# Mutations in a minibinder designed against a CRISPR type III-associated protein

Target, a CRISPR type III-associated protein domain-containing protein (possibly a single domain): MPATRLIFEVTFHGPVRVGRGRAGVGVDDTVDPDVIVPGSSLKGLMRAEAAVLFGGRQADLVGEVFGTARQPSPWHWNDIRADSTAENLVRSGARIRVDSTSGSTVDGGLFSAEYRWPRTARFAVQRFAALTDEDSERHEVLLWVAALSVHSVGADRNRGYGWVDVRRVGAEPDEVFLARVANVLGVRS

Starting binder, 63 residues: MDARRRRRALERLMDIFDEFAEREIRKRAGDGEYSERILKALEELREAFEEIEEEYEEEERRR

The predicted pose of the binder on its target:
């Protein structure tokens, strides 16, 4: 049965820089301080890995999974939120900690969180549109491989921050999965 | 170059699968049939990656 919801767990090996590190710029006061990594960032990272691995022979499949200007993606990426890991030790006490040197319009009002270290956290990729079983299986393979291939999160992949490992929750690669990857790559004769 | 970046990405992915296969075989130590299926699937996937790399190298050489 093809999956309609894939859950991935990210292990952070160091701190991450989140977005701009402050809220309210684009939407005039809309803030969610609990978002460590936006779903759109996770989607972009996974798309980049998928394009490197599949973009030669299976560029159309990459577009089907992540969307194009003419065809929206049937999948939604959820945010990684701060309330899911050990980083929240202080936060559950109604205390918000930011770098005390970062500056300082934050005292008692808005806050700026430039760095977080959640240790582990989860995000989901959820299908919201209909696919045939065959397409759903091909999408699942590509999403899973793309997630496994993500190795950094945050501002720059080439900098020393944001190193991660990603695994799928509730499923492990097995001989069937490995054969499916080969099939999707299009090299089985 | 694009071909070099792609080769590195494929190699990294194979390392991930090799590590996973080693863990699976260790968890089921003594199940020789399972170990053979995992190793065969890895061999097939490795051959698939090598074929893709050869195709890309030929395209680059042609220009």
């Amino acid at each position: 049965m093809p999956a309609t919801r894939l859950i991935f767990e990210v292990t952070f090996h160091g701190p991450v820089r989140v977005g701009r590190g402050r809220a309210g710029v684009g939407v005039d006061d809309t803030v969610d301080p609990d978002v460590i990594v936006p779903g759109s960032s996770l989607k972009g990272l996974m798309r980049a890995e998928a394009a490197v691995l599949f973009g030669g022979r299976q560029a159309d499949l990459v577009g089907e999974v992540f969307g194009t200007a003419r065809q929206p993606s049937p999948w939604h990426w959820n945010d990684i939120r701060a309330d899911s890991t050990a980083e929240n030790l202080v936060r559950s006490g109604a205390r918000i900690r930011v770098d005390s040197t970062s500056g300082s319009t934050v005292d008692g009002g808005l806050f700026s969180a430039e760095y977080r270290w959640p240790r582990t956290a989860r995000f989901a990729v959820q299908r919201f549109a209909a696919l045939t079983d065959e397409d759903s299986e091909r999408h699942e393979v590509l999403l899973w491989v793309a997630a496994l291939s993500v190795h950094s999160v945050g501002a720059d992949r080439n900098r020393g921050y944001g190193w991660v490992d990603v695994r799928r929750v509730g499923a492990e690669p097995d001989e069937v999965f490995l054969a499916r990857v080969a099939n999707v790559l299009g090299v089985r004769s | 170059m694009d071909a070099r970046r792609r080769r590195r990405a494929l190699e990294r992915l194979m390392d991930i699968f090799d590590e996973f296969a080693e863990r699976e075989i260790r968890k089921r130590a003594g199940d020789g049939e399972y170990s053979e299926r995992i190793l065969k699937a890895l061999e097939e996937l490795r051959e698939a990656f090598e074929e893709i790399e050869e195709e890309y190298e030929e395209e680059e050489r042609r220009r």

The target site comprised helical residues within Ala48–Gly55, Val145–Ser149 and Glu175–Gly186, with nearby loop residues including Gly56, Arg57, His151, Glu172–Asp174 and Arg188. All structures and binding effects came from computation rather than measurement. Each mutant was compared with the parent sequence, the best design up to that point. The starting binder could not be placed reliably on the target.

## 1. Arg12Tyr, Glu24Gln, Leu45Phe

The mutant carrying Arg12Tyr and Glu24Gln in helix 1 and Leu45Phe in helix 2 roughly matched the parent sequence in predicted binding. Its placement also remained uncertain, leaving no contacts to interpret, and it was not kept.

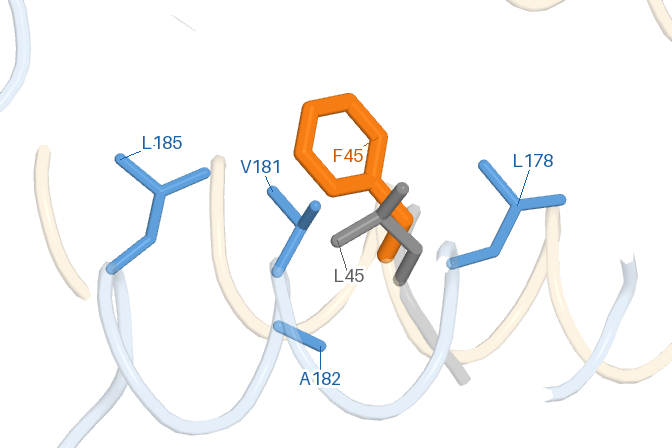
Leu45Phe with target Leu178, Val181, Ala182 and Leu185, showing the old side chain in gray, the new one in orange and target residues in blue. Throughout, dashed lines are the polar contacts of just the one model drawn; a bond that most other predictions lack is treated as absent in the text.

## 2. Phe20Tyr

As a result of Phe20Tyr in helix 1, predicted affinity increased. The binder now adopted a defined position, with Tyr20 against target Glu172 and Pro173. Tyrosine probably suited this loop by offering a ring to the proline and a polar hydroxyl near the acid. The mutation was kept.

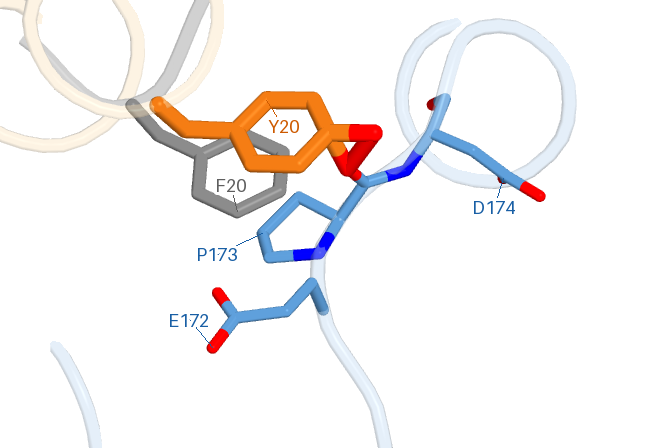
Phe20Tyr with target Glu172, Pro173 and Asp174.

## 3. Arg12Thr, Arg37Thr

Following Arg12Thr and Arg37Thr, the binder was predicted to bind less tightly. Arg12 in helix 1 had hydrogen-bonded to target His151, and Arg37 in helix 2 had formed a salt bridge with target Glu175. Short, neutral threonines probably could not replace these links, and the placement became uncertain again. Both were discarded.

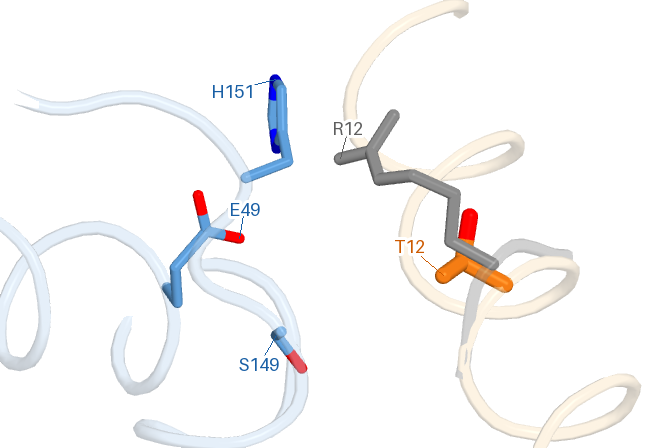
Arg12Thr with target Glu49, Ser149 and His151.

## 4. Ile38Leu

The Ile38Leu mutant outperformed the parent sequence in predicted binding. In helix 2, isoleucine had only grazed target Glu175 and Leu178, whereas leucine rested against target Asp174 and Glu175. Branching farther from the backbone apparently fitted better, although binder Arg12 and Tyr34 lost contact with target His151 and Glu175, respectively. Leu38 was retained.

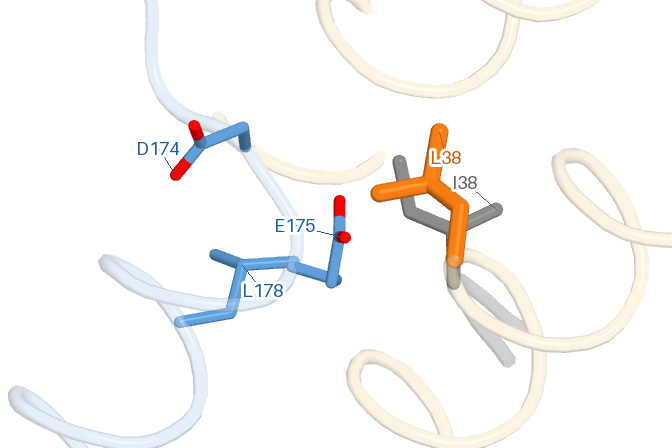
Ile38Leu with target Asp174, Glu175 and Leu178.

## 5. Lys27Arg, Ala48Val

With Lys27Arg and Ala48Val, computed affinity rose. Binder position 27 in helix 1 made no lasting contact in either form. In helix 2, Val48 reached target Leu185, which alanine had not. This added hydrophobic contact was the likelier cause, though it was not tested alone. Both were carried forward.

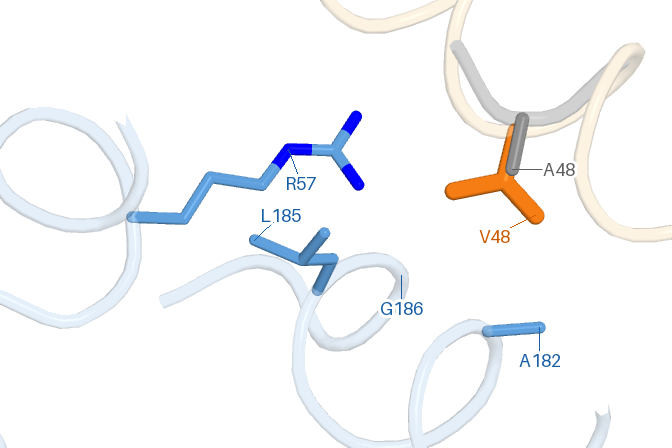
Ala48Val with target Arg57, Ala182, Leu185 and Gly186.

## 6. Arg6Ala, Leu10Phe, Leu42Phe

After Arg6Ala, Leu10Phe and Leu42Phe, binding was predicted to tighten. In helix 1, Ala6 largely withdrew from target Val52, while Phe10 preserved the contact with target Leu53. In helix 2, Phe42 met target Leu178 only lightly, unlike leucine. Binder Tyr56 gained contact with target Gly56, including a backbone hydrogen bond, which may have offset these losses. All three were kept, with their individual effects unresolved.

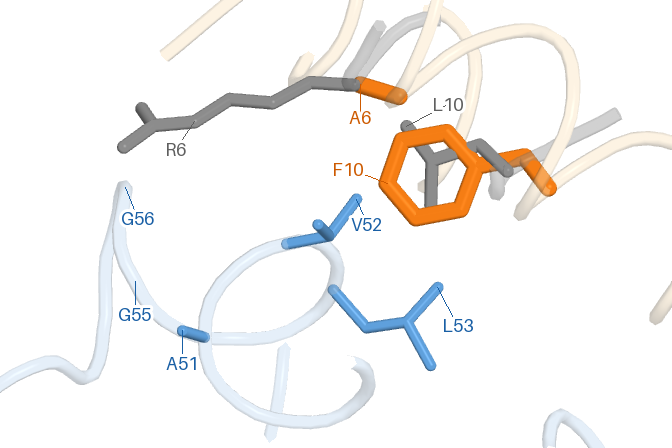
Arg6Ala and Leu10Phe with target Ala51, Val52, Leu53, Gly55 and Gly56.

## 7. Asp18Glu, Phe42Leu

The mutant carrying Asp18Glu and Phe42Leu surpassed the parent sequence in modelled binding. Binder position 18 in helix 1 stayed clear of the target, while Leu42 restored close contact with target Leu178, plausibly through better fit. Binder Ile16 lost contact with target Leu148, and binder Arg23 lost its salt bridge to target Glu172. Both mutations were retained.

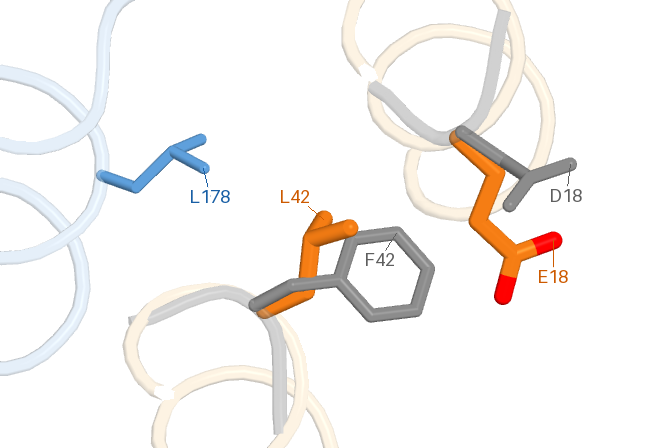
Phe42Leu and Asp18Glu with target Leu178.

## 8. Phe17Trp, Leu42Asp

As a result of Phe17Trp and Leu42Asp, predicted affinity decreased. Phe17 in helix 1 had nestled among target Leu148, Pro173, Phe177 and Leu178. The larger tryptophan exchanged Leu148 and Phe177 for the acidic Asp174 and Glu175. Binder Asp42 brought a charge near target Leu178 and scarcely reached it. Both changes probably weakened hydrophobic packing, despite new contacts elsewhere, and neither was kept.

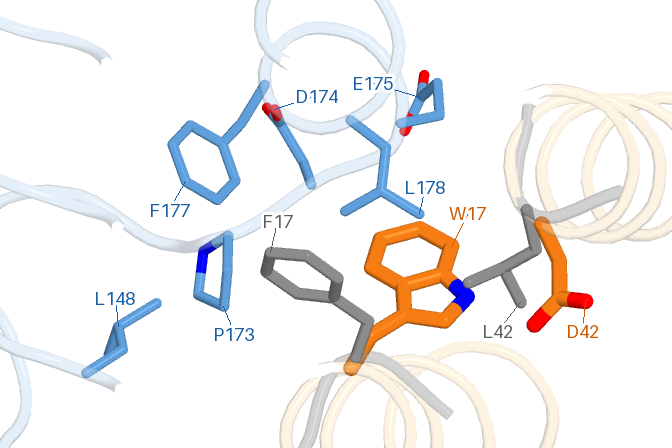
Phe17Trp and Leu42Asp with target Leu148, Pro173, Asp174, Glu175, Phe177 and Leu178.

## 9. Tyr20His, Glu55Leu

Following Tyr20His and Glu55Leu, weaker binding was predicted. Binder His20 hydrogen-bonded to target Glu172 and still met Pro173, but no longer Asp174. In helix 2, Leu55 touched target Arg57 but could not reproduce glutamate's salt bridges to target Arg57 and Arg188. Binder Glu51 also lost its bridge to Arg57. Lost charge pairing may explain the decline, and the pair was dropped.

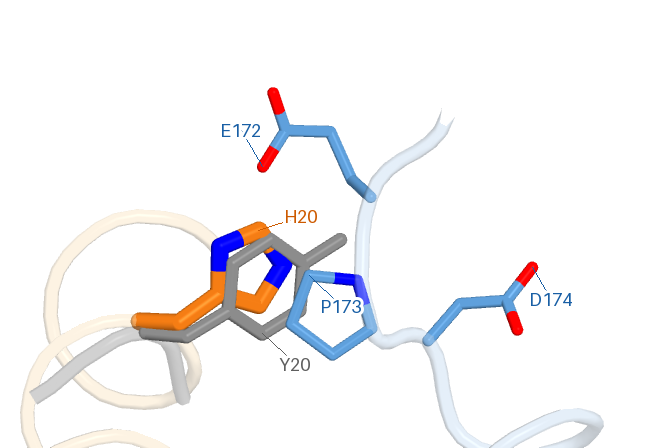
Tyr20His with target Glu172, Pro173 and Asp174.

## 10. Leu13Tyr, Glu51Leu

The Leu13Tyr, Glu51Leu mutant fell far below the parent sequence in predicted binding and could not be placed reliably. Leu13 in helix 1 had contacted target Leu53 and Val145, where tyrosine may have been too bulky or polar. Glu51 in helix 2 had formed a salt bridge with target Arg57, impossible for leucine. Either change could have been responsible, and both were discarded.

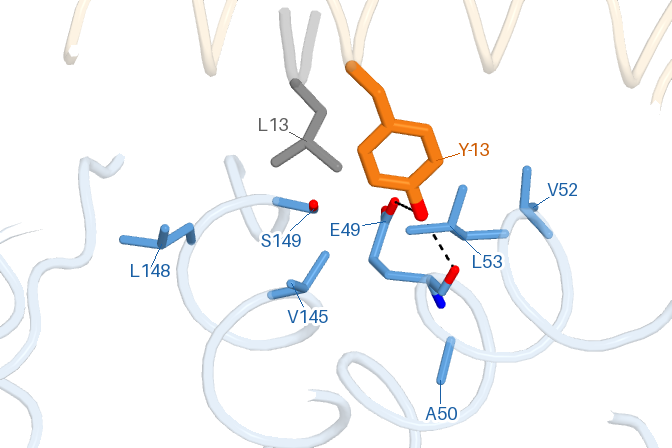
Leu13Tyr with target Glu49, Ala50, Val52, Leu53, Val145, Leu148 and Ser149.

## 11. Tyr34Leu, Glu53Val

With Tyr34Leu and Glu53Val in helix 2, computed affinity increased. The mutated residues offered little explanation, since position 34 still only brushed target Glu175 and position 53 made no persistent contact. The benefit may have been indirect: binder Ile16, Arg37 and Leu38 gained contacts with target Leu148, Glu175 and Asp174, respectively, although binder Arg12 slipped from target His151. Both were kept.

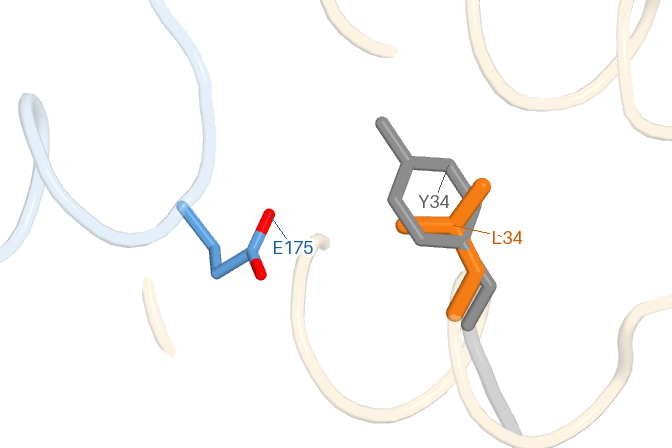
Tyr34Leu with target Glu175.

## 12. Leu42Val

After Leu42Val, the binder was expected to bind less tightly. The shorter valine hardly reached target Leu178, and binder Arg37 and Leu38 lost packing against target Glu175 and Asp174. Hydrophobicity alone thus seemed insufficient without leucine's reach and shape. Leu42 stayed.

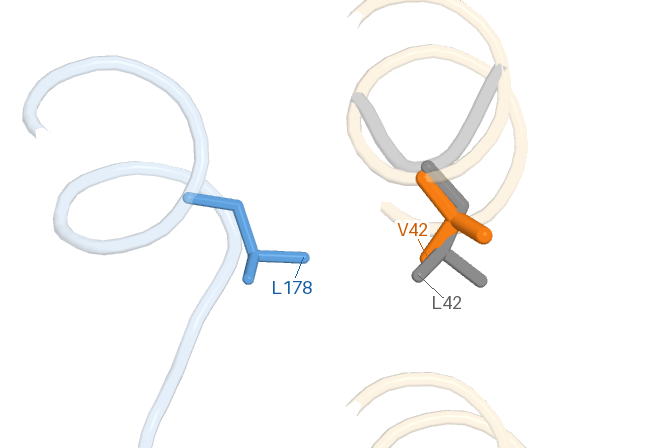
Leu42Val with target Leu178.

## 13. Ile16Ala, Tyr56Phe

The mutant carrying Ile16Ala and Tyr56Phe underperformed the parent sequence in predicted binding. Ala16 in helix 1 lost isoleucine's contact with target Leu148. Phe56 in helix 2, lacking the hydroxyl, lost hydrogen bonds to the backbone of target Val52 and Gly56. These losses apparently outweighed renewed contact between binder Arg12 and target His151. Neither mutation was retained.

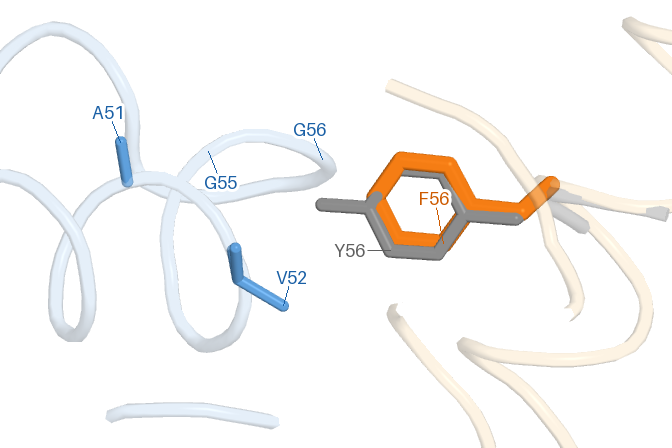
Tyr56Phe with target Ala51, Val52, Gly55 and Gly56.

## 14. Arg12Lys, Tyr20Glu

As a result of Arg12Lys and Tyr20Glu, modelled affinity fell. Binder position 12 remained marginal, near target His151. Binder Glu20 still touched target Pro173 but placed a negative charge beside target Glu172, which was probably repulsive. Binder Arg37 also lost packing against target Glu175. Both mutations were dropped.

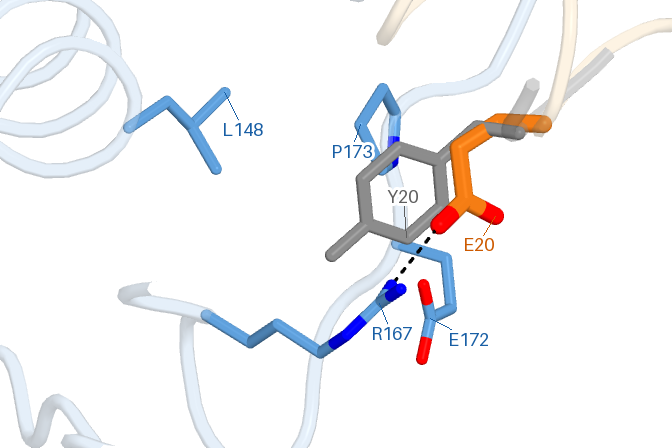
Tyr20Glu with target Leu148, Arg167, Glu172 and Pro173.

## 15. Met1Ile, Tyr20Leu, Leu42Phe

Following Met1Ile, Tyr20Leu and Leu42Phe, binding was predicted to be much weaker. At the binder's N-terminus, Ile1 touched target Ala51 as well as Val52, and Phe42 maintained contact with target Leu178. Binder Leu20 kept target Pro173 but lost Glu172. Removing the tyrosine was a plausible cause, although the contacts did not explain so large a drop. None was kept.

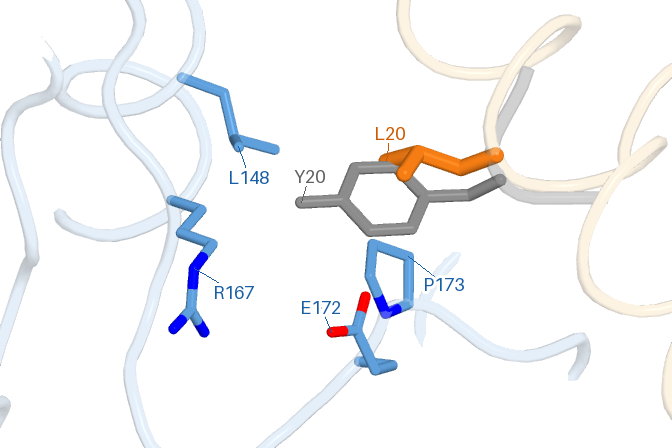
Tyr20Leu with target Leu148, Arg167, Glu172 and Pro173.

## 16. Arg5His

The Arg5His mutant was comparable to the parent sequence in predicted binding. Both side chains lay against target Val52 from helix 1, suggesting that this contact did not require arginine's charge. Arg5 was left in place.

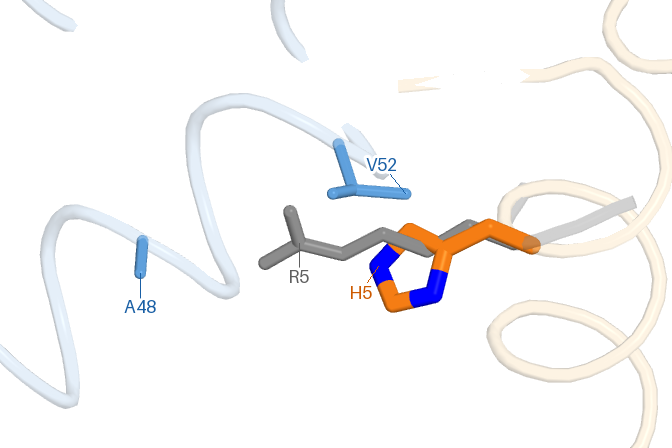
Arg5His with target Ala48 and Val52.

## 17. Tyr20Val, Tyr56Asn

With Tyr20Val and Tyr56Asn, computed affinity decreased sharply. Binder Val20 retained target Pro173 but lost Glu172. Binder Asn56, though polar, was probably too short to replace tyrosine's hydrogen bonds to the backbone of target Val52 and Gly56, and made no stable contact. Both were discarded.

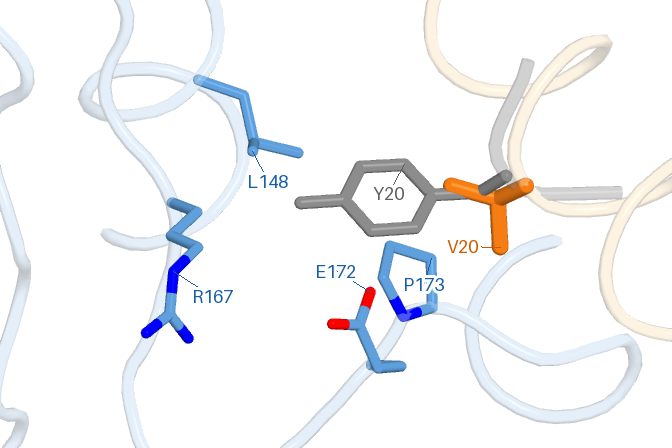
Tyr20Val with target Leu148, Arg167, Glu172 and Pro173.

## Final design and target preferences

Mutant 11 was the best design, with a confidently modelled interface and far better predicted binding than the starting binder. It carried Arg6Ala, Leu10Phe, Asp18Glu, Phe20Tyr, Lys27Arg, Tyr34Leu, Ile38Leu, Ala48Val and Glu53Val.

Final sequence: MDARRARRAFERLMDIFEEYAEREIRRRAGDGELSERLLKALEELREVFEEIVEEYEEEERRR

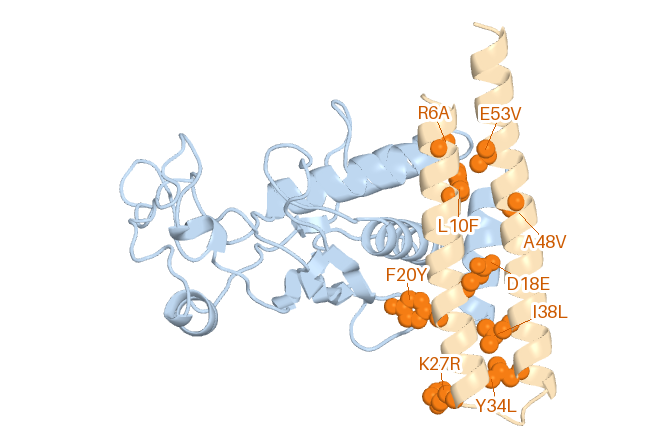
The final complex, with the target in pale blue, the binder in pale orange and side chains differing from the start as orange spheres.

The predictions favored a well-fitted hydrophobic face across both binder helices. In helix 1, Phe10, Leu13, Ile16 and Phe17 covered target Leu53, Val145, Leu148, Phe177 and Leu178. In helix 2, Ala41, Leu42, Leu45, Val48, Phe49 and Ile52 followed the target helix from Leu178 to Leu185. Single mutations supported leucine over isoleucine at binder position 38, leucine over valine at 42, and tyrosine over phenylalanine at 20, beside target Glu172 and Pro173.

At the edges, the models favored complementary polar groups: binder Arg37 opposite target Glu175, binder Glu51 and Glu55 opposite target Arg57 (Glu55 also reaching Arg188), and binder Tyr56 hydrogen-bonding to the target backbone.

Judging mostly from combined mutations, the predictions disfavored larger rings at binder positions 13 and 17, shortened side chains at 16 and 42, acids at 20 and 42, removal of the salt bridges, and replacement of either Tyr20 or Tyr56.